The target was a nucleotidyltransferase domain-containing protein from Nitrospira sp., possibly a single domain of a longer chain. The binder was an antibody Fv.

Target sequence: MRTIDTLSAQEHAALSDLRKRVDEALPGRSLRWTLFGSRARGDAEPDSDMDVLLELDVERLDLATKRRIRRLAGEVSLKHGLVISFLLVDQVQARERGDYSILTNIREEGIPL

Starting heavy and light chains: VH: QVQLVQSGAEVKKPGSSVKVSCKASGGSFRNYLDSWVRQAPGQGLEWMGWIFSRYDYPNYAQKFQGRVIITADESSNTAYMELNSLKSEDTAVYYCAKVPIDFGGGGNNTLEFDQEIWGQGTMVTVSS VL: DIVLTQTPLSLPVSLGDQASISCRSSQSVVYSNGNTDLHWYLQKPGQSPKLLIYKVSNRASGVPDRFSGSGSGTDFTLKISRVEAEDLGVYFCSQYHSPYGITFGAGTKLELK

The two are predicted to dock like this:
């Protein structure tokens, strides 16, 4: 598994830009960012998705907010030349799926950002 | 080989709206922009906007902001351009173009204009 | 928006002449890494535009080597070393820069004297 120190300059720039934009759009609402998938494991191709788990301090994430975050990912993706794939988790999902093996595996095996 | 086929010519009254379709066939791109360009008779090319449908992320030229809506339906491989509050100055041929994106190349210049495909154009005439 | 100014707007030639078309941008279209999305198209009557030159100097597939592109910063040039009848039509430069989108020059009509 890769560490944050082994991420490319391109990956760092994209994640930093993405974080900035999401924090501006949802001030104080991002709880935890985790890079997962092939780019975290170190077996990614150059065109592989950058899989990002974002846990939000939002009770129930509405469609408008999901769409806004999706558009931010698209803008960052075009700017930095990386495909960003978000997994967004609100408080309802965190409570209902807190012990769900997929989220636990991402938190344990991903790269904390 | 990818081909883009646009909907047929339209005649519209001032104040109305038009929606032009652009259907792709013969293959697909993994990532792409659907771009729209118009050309008034005897005039140059004017970019209206594009959509990165994967993210439902449109970008509109400032001149058309508020009047144009670009959408895409991935299930039918069809992009749409809707222009509202039509005026006689909107009489033009409307083109769609599909611009592939190569995310494997890195950096902020990933558009592959050399692989760009254009539709045949749709004449929209706005007259009273 | 980035404005592209083409000169001349009309270029009468004899077959066999050398032709040169200028495209000047209102601000730099060069990315910090040196890459430049400045392109040239030829449009013949009743047809959609066809790409000739992409990224300043690269010929599109099937484009004869009598076409060449050059330039940097804000000043770009398309040259035709020996004009043939099939080269007649309207030439447009275009640019893409992430925050500004796409713009086109007004066009240069290459026509017989």
């Amino acid at each position: 598994m890769r560490t944050i120190d082994t991420l490319s300059a391109q990956e760092h720039a994209a994640l930093s830009d993405l974080r900035k934009r999401v924090d501006e759009a949802l001030p104080g609402r991002s709880l935890r960012w985790t890079l997962f998938g092939s780019r975290a494991r170190g077996d990614a191709e150059p065109d592989s998705d950058m899989d990002v788990l974002l846990e939000l301090d939002v009770e129930r994430l509405d469609l408008a907010t999901k769409r806004r975050i999706r558009r931010l990912a698209g803008e960052v993706s075009l700017k930095h030349g990386l495909v960003i794939s978000f997994l967004l988790v609100d408080q309802v999902q965190a409570r209902e799926r807190g012990d769900y093996s997929i989220l636990t595996n991402i938190r344990e095996e991903g790269i904390p950002l | 080989q990818v081909q883009l086929v646009q909907s047929g010519a339209e005649v519209k009254k001032p104040g109305s709206s038009v929606k032009v379709s652009c259907k792709a066939s013969g293959g697909s791109f993994r990532n792409y922009l659907d771009s729209w360009v118009r050309q008034a008779p005897g005039q140059g090319l004017e970019w209206m906007g594009w959509i990165f449908s994967r993210y439902d992320y449109p970008n509109y030229a400032q001149k058309f902001q508020g009047r144009v809506i670009i959408t895409a339906d991935e299930s039918s491989n069809t992009a749409y351009m809707e222009l509202n509050s039509l005026k006689s100055e909107d009489t033009a041929v409307y083109y769609c173009a599909k611009v592939p994106i190569d995310f494997g190349g890195g950096g902020n210049n990933t558009l592959e204009f050399d692989q760009e495909i254009w539709g045949q154009g749709t004449m929209v005439t706005v007259s009273s | 928006d980035i404005v592209l100014t083409q000169t001349p707007l009309s270029l009468p030639v004899s077959l066999g002449d050398q032709a040169s078309i200028s495209c000047r941008s209102s601000q730099s279209v060069v990315y910090s890494n040196g890459n430049t999305d400045l392109h040239w198209y030829l449009q013949k009557p009743g047809q959609s535009p066809k790409l000739l030159i992409y990224k300043v100097s690269n010929r599109a597939s099937g484009v004869p080597d009598r076409f060449s592109g050059s330039g940097s910063g804000t000043d770009f040039t398309l040259k035709i070393s020996r004009v043939e009848a099939e080269d007649l039509g309207v030439y447009f430069c275009s640019q893409y820069h992430s925050p500004y989108g796409i713009t086109f020059g007004a066009g240069t009509k290459l026509e017989l004297k």

The site centered on a target helix carrying Arg70, Arg71, Ala73, Gly74, Glu75, Ser77 and Leu78. Beyond it, a loop from Gly81 to Val83 led into a strand at Ile84, and a separate acidic loop held Asp47 and Asp49. The starting antibody met this surface mainly through CDR-H2 and CDR-H3.

Antibody residues are marked H: for the heavy chain and L: for the light chain, numbered sequentially along each, while target residues have no prefix. All structures were computed, and every change in binding reflects how a structure prediction model rated the interface, with nothing measured. Each variant was built on the best design so far and compared with it.

## Variant 1: H:Gly105

The swap H:Gly105→Ser, in CDR-H3, left predicted affinity essentially unchanged. Neither residue made a consistent contact with the target. Serine adds a hydroxyl and narrows the backbone's freedom, but here it apparently had no partner and did little harm. The starting design was retained.

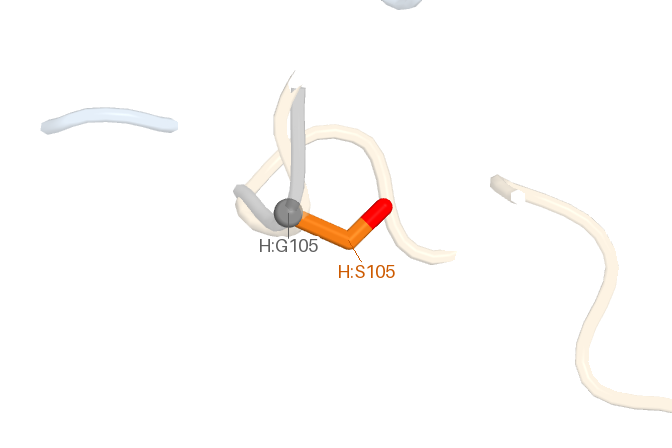
H:Gly105→Ser is shown with no target residue near enough to draw; in the close-ups, old side chains are gray, new ones orange and target residues blue. Dashes in these pictures mark polar contacts in a single prediction; the text counts only contacts that most of the models share.

## Variant 2: L:Ser98

L:Ser98→Asp, in CDR-L3, produced a large predicted loss. Both serine and aspartate only grazed Lys79. A carboxylate near a lysine might seem attractive, but no salt bridge formed. Shedding water from an unpaired charge may have been costly, although such faint contact did not explain the size of the loss. Serine stayed.

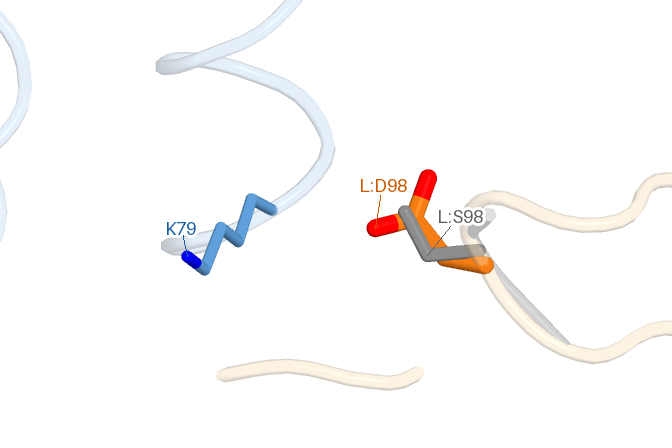
L:Ser98→Asp is shown beside target Lys79.

## Variant 3: H:Tyr55 and H:Asp56

With H:Tyr55→His and H:Asp56→Trp together in CDR-H2, predicted affinity decreased sharply. The tyrosine had rested against Arg70, Ala73, Gly74, Ser77 and Ile84, hydrogen bonding to Ser77 and to the Ile84 backbone. The aspartate had formed salt bridges with Arg67 and Arg71, plus a backbone hydrogen bond to Arg71.

The variant could not be placed reliably on the target, so its contacts were unknown. Histidine offers a smaller, more polar ring, and tryptophan replaces a complementary charge with bulk. Either could have been responsible, and both were discarded.

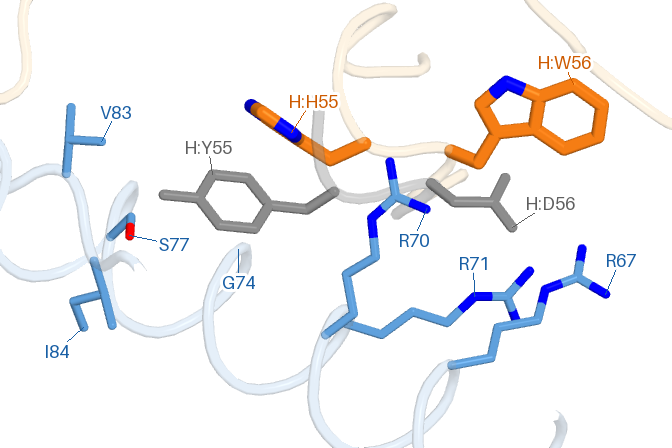
H:Tyr55→His and H:Asp56→Trp are laid onto the earlier pose, with target Arg67, Arg70, Arg71, Gly74, Ser77, Val83 and Ile84.

## Variant 4: H:Gly107

A predicted loss followed H:Gly107→Arg in CDR-H3. The glycine had lightly brushed Gln10, His80 and Gly81. Arginine instead lay against Glu45 and Asp47, forming salt bridges with both and a backbone hydrogen bond to Asp47. Meanwhile, H:Leu33 lost its packing against Leu78.

The new charge pairs were chemically sensible, yet exposed salt bridges often contribute little, and reaching them may have disturbed a loop that relied on glycine's flexibility. The swap was dropped.

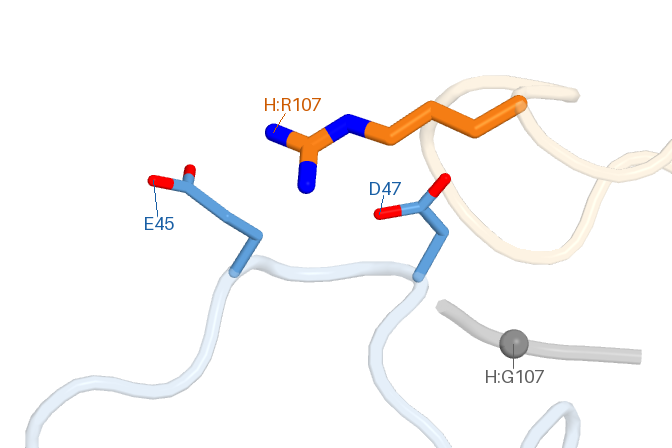
H:Gly107→Arg is shown near target Glu45 and Asp47, with the old binder laid onto the new pose.

## Variant 5: H:Arg30 and H:Asp56

Pairing H:Arg30→Ser in CDR-H1 with H:Asp56→Gly in CDR-H2 brought a large predicted loss. The arginine had been paired with Asp47, and the aspartate with Arg67 and Arg71. Neither replacement could form a salt bridge, and no dependable binding pose emerged. This suggested that charge matching helped position the antibody, though the cost could not be divided between the swaps. Neither was kept.

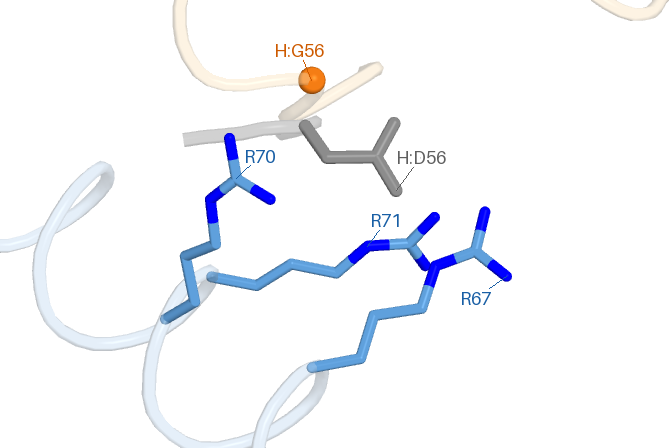
H:Asp56→Gly is laid onto the earlier pose, with target Arg67, Arg70 and Arg71.

## Variant 6: H:Tyr57

H:Tyr57→Phe, in CDR-H2, decreased predicted affinity greatly. Tyrosine had packed along the helix against Arg71, Gly74, Glu75 and Leu78. Phenylalanine kept all of these except Arg71. Elsewhere, H:Arg54 gained contact with Val83, and H:Leu33 came away from Leu78.

Only a hydroxyl had been removed. It may have suited the charged surroundings of Arg71 and Glu75, but it had shown no specific hydrogen bond, so the contacts explained the loss only in part. Tyrosine remained.

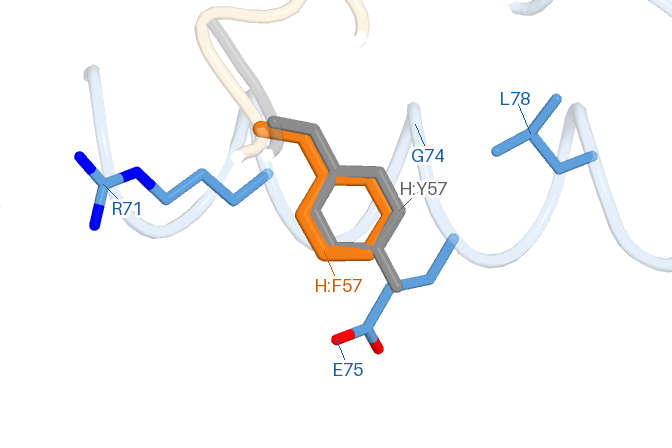
H:Tyr57→Phe is shown against target Arg71, Gly74, Glu75 and Leu78.

## Variant 7: H:Asp56

Lengthening a CDR-H2 side chain through H:Asp56→Glu gave a predicted loss. Glutamate preserved the salt bridge with Arg67 and the backbone hydrogen bond to Arg71, but its other salt bridge moved from Arg71 to Arg70. Since the charge was the same, geometry probably mattered: the shorter aspartate seemed better placed to engage Arg71. It was retained.

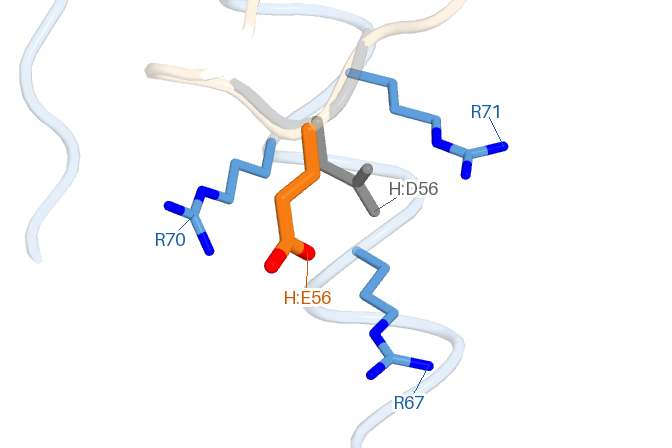
H:Asp56→Glu is shown among target Arg67, Arg70 and Arg71.

## Variant 8: H:Ser53 and H:Gly107

Predicted affinity decreased steeply when H:Ser53→Trp in CDR-H2 accompanied H:Gly107→Thr in CDR-H3. The serine had only skimmed Arg70, and the glycine had sat at the fringe of Gln10, His80 and Gly81. The variant's position on the target was too uncertain to assign new contacts.

Small residues can matter for loop shape even when they contribute little surface. The bulky indole or the branched threonine might have distorted its loop, but the two effects were inseparable. Both swaps were set aside.

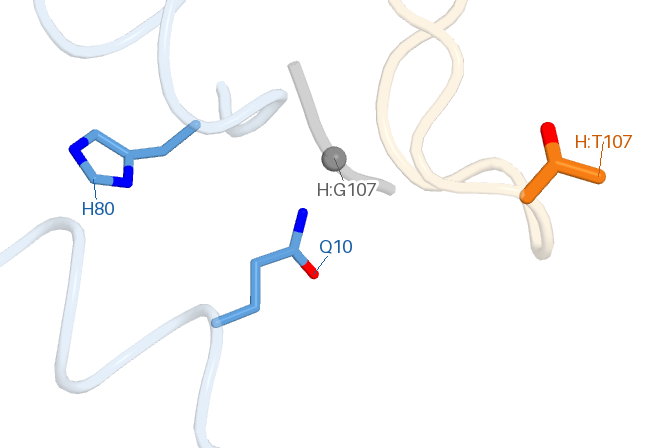
H:Gly107→Thr is laid onto the earlier pose, with target Gln10 and His80.

## Variant 9: H:Ile101 and H:Gly106

The CDR-H3 swaps H:Ile101→Tyr and H:Gly106→Gln together caused a large predicted loss. Isoleucine had made a hydrophobic contact with Leu78, while glycine had been in marginal contact with Gln10. No trustworthy pose was obtained afterward. Tyrosine may have crowded Leu78, or glutamine may have restricted the glycine-rich loop. The starting design remained the best design so far.

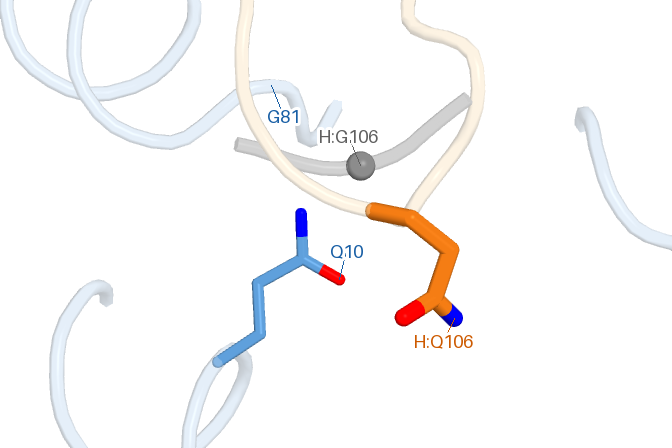
H:Gly106→Gln is shown near target Gln10 and Gly81.

## Variant 10: H:Asn109 and L:Leu38

Combining H:Asn109→Ser in CDR-H3 with L:Leu38→Phe in CDR-L1 yielded a predicted gain. The asparagine had had no stable target contact. Serine packed against Leu78 and hydrogen bonded to its backbone through both side chain and main chain. Neither residue at L:38 engaged the target consistently.

Nearby, H:Phe103 gained packing against Leu78, H:Asn108 bonded to the Lys79 backbone, and L:Ser98 bonded to the Leu78 backbone, although H:Leu33 lost its Leu78 contact. Backbone carbonyls near a helix's end often lack partners within the helix, and the small serine may have let CDR-H3 settle against them. The phenylalanine could also have helped by supporting the loops, so neither swap could take sole credit. Both were carried into the new best design so far.

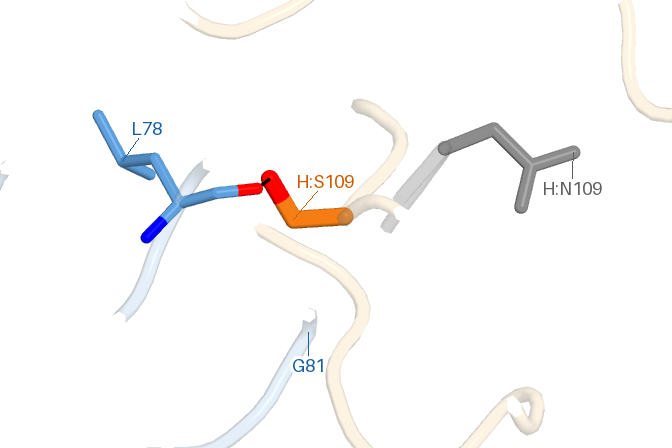
H:Asn109→Ser is shown with target Leu78 and Gly81, with the old binder laid onto the new pose.

## Variant 11: H:Asn31

H:Asn31→Tyr, in CDR-H1, led to a large predicted loss. Asparagine had made only glancing contact with Val83, and the tyrosine variant had no convincing pose. The ring may have been too big for this edge of the site, though the contacts could not establish that. The design from variant 10 was retained.

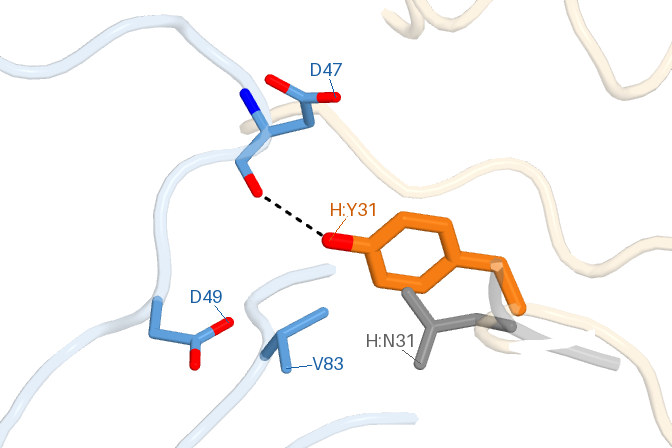
H:Asn31→Tyr is shown near target Asp47, Asp49 and Val83.

## Variant 12: H:Tyr55

With H:Tyr55→Phe in CDR-H2, predicted affinity increased. Phenylalanine kept the packing against Arg70, Ala73, Gly74 and Ile84. It gave up the Ser77 contact and both of tyrosine's hydrogen bonds, but picked up Val83, while H:Phe52 gained contact with Gly74.

This patch was largely nonpolar, so the hydroxyl's bonds may not have repaid the cost of burying it. The same chemical change had fared poorly at H:57, where the ring lay between charged residues. H:Phe55 joined the swaps from variant 10 in the best design so far.

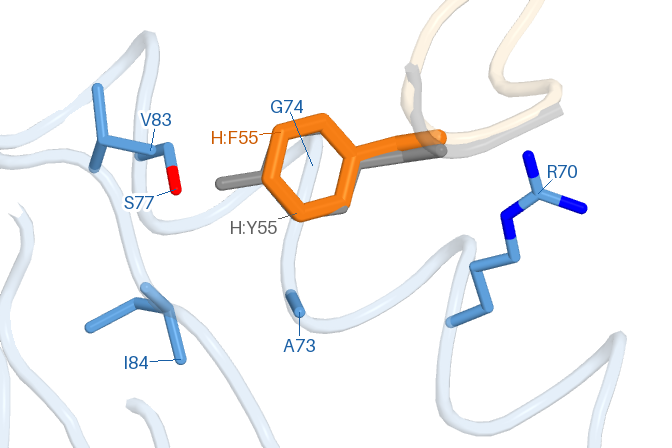
H:Tyr55→Phe is shown with target Arg70, Ala73, Gly74, Ser77, Val83 and Ile84.

## Variant 13: H:Arg30 and H:Tyr57

A large predicted loss came from H:Arg30→Lys in CDR-H1 together with H:Tyr57→Pro in CDR-H2. By this stage the arginine was paired with Asp49, and the tyrosine still spanned Arg71, Gly74, Glu75 and Leu78. The variant could not be positioned with confidence.

Lysine preserved the charge, whereas proline removed the aromatic ring and constrained the backbone next to H:Pro58. Proline was therefore the likelier cause, though it was not tested alone. Neither swap was adopted.

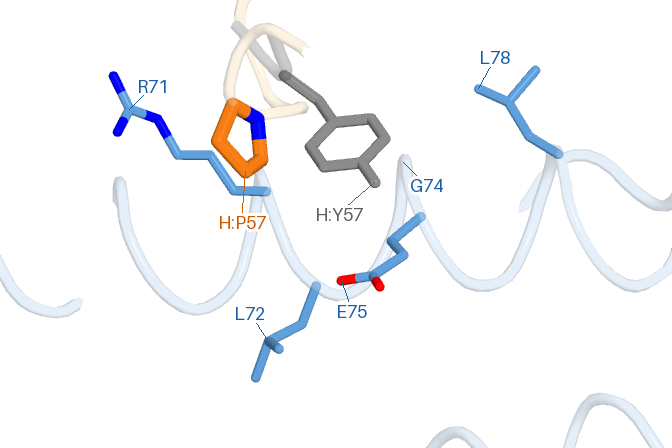
H:Tyr57→Pro is laid onto the earlier pose, with target Arg71, Leu72, Gly74, Glu75 and Leu78.

## Variant 14: H:Phe55 and H:Tyr57

The CDR-H2 pair H:Phe55→Val and H:Tyr57→Phe decreased predicted affinity markedly. Where the ring at H:55 had packed firmly, valine only brushed Gly74, Ser77, Val83 and Ile84. H:Phe57 kept the tyrosine's packing partners, but the pose shifted. H:Arg30 moved from Asp49 to Asp47, H:Phe52 moved from Gly74 to Val83, and H:Arg54 traded its backbone hydrogen bond with Arg70 for a bond to the Asp47 backbone.

Valine was probably too small to fill the patch. However, H:Tyr57→Phe had already been unfavorable alone, so valine's share was uncertain. Both swaps were rejected.

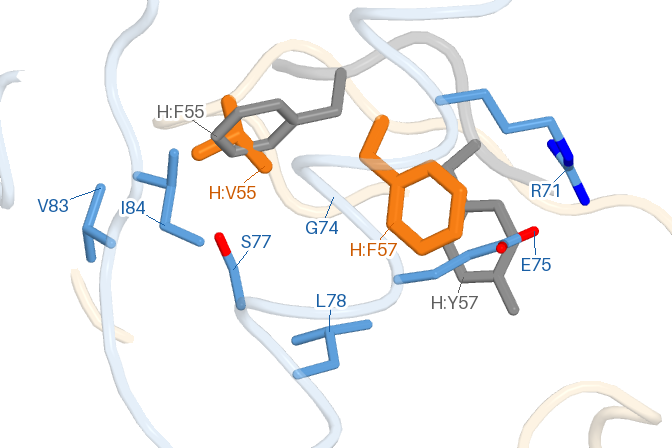
H:Phe55→Val and H:Tyr57→Phe are shown with target Arg71, Gly74, Glu75, Ser77, Leu78, Val83 and Ile84.

## What the predictions favored

The best design overall was variant 12, carrying H:Tyr55→Phe, H:Asn109→Ser and L:Leu38→Phe. It had a confidently modelled interface and higher predicted affinity than the start.

Final sequences: VH: QVQLVQSGAEVKKPGSSVKVSCKASGGSFRNYLDSWVRQAPGQGLEWMGWIFSRFDYPNYAQKFQGRVIITADESSNTAYMELNSLKSEDTAVYYCAKVPIDFGGGGNSTLEFDQEIWGQGTMVTVSS VL: DIVLTQTPLSLPVSLGDQASISCRSSQSVVYSNGNTDFHWYLQKPGQSPKLLIYKVSNRASGVPDRFSGSGSGTDFTLKISRVEAEDLGVYFCSQYHSPYGITFGAGTKLELK

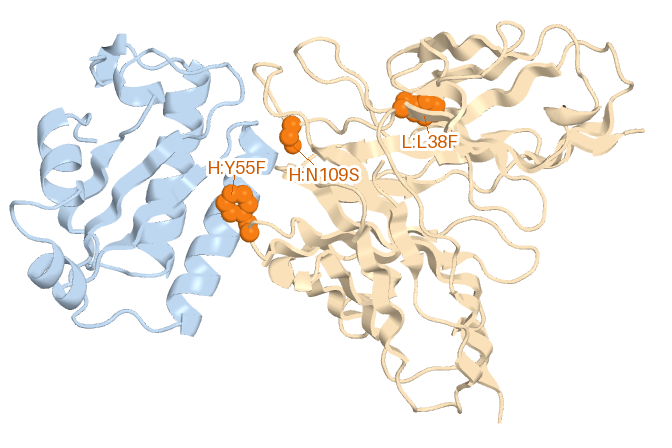
The whole final complex is shown with the target pale blue, the binder pale orange and the side chains that differ from the start as orange spheres.

The predictions favored aromatic cover along the target helix: a nonpolar phenylalanine at H:55 over Ala73, Gly74, Val83 and Ile84, and a tyrosine at H:57 between Arg71 and Glu75. Leu78 was the hydrophobic hub, surrounded by H:Trp50, H:Phe52, H:Tyr57, H:Ile101 and H:Phe103. A small polar serine at H:109, introduced together with L:Phe38, joined H:Asn108 in bonding to the backbone at Leu78 and Lys79.

Complementary charges framed this core. H:Arg30 and H:Arg54 met Asp49, framework H:Glu74 met Arg70, and H:Asp56 met Arg71, where the short acid was preferred to glutamate.

The predictions argued against removing the H:57 hydroxyl or placing aspartate at L:98, tyrosine at H:31 or arginine at H:107. Paired swaps also suggested, less conclusively, avoiding a smaller side chain at H:55, neutral residues at H:30 and H:56, and extra bulk at H:53, H:101 and H:106.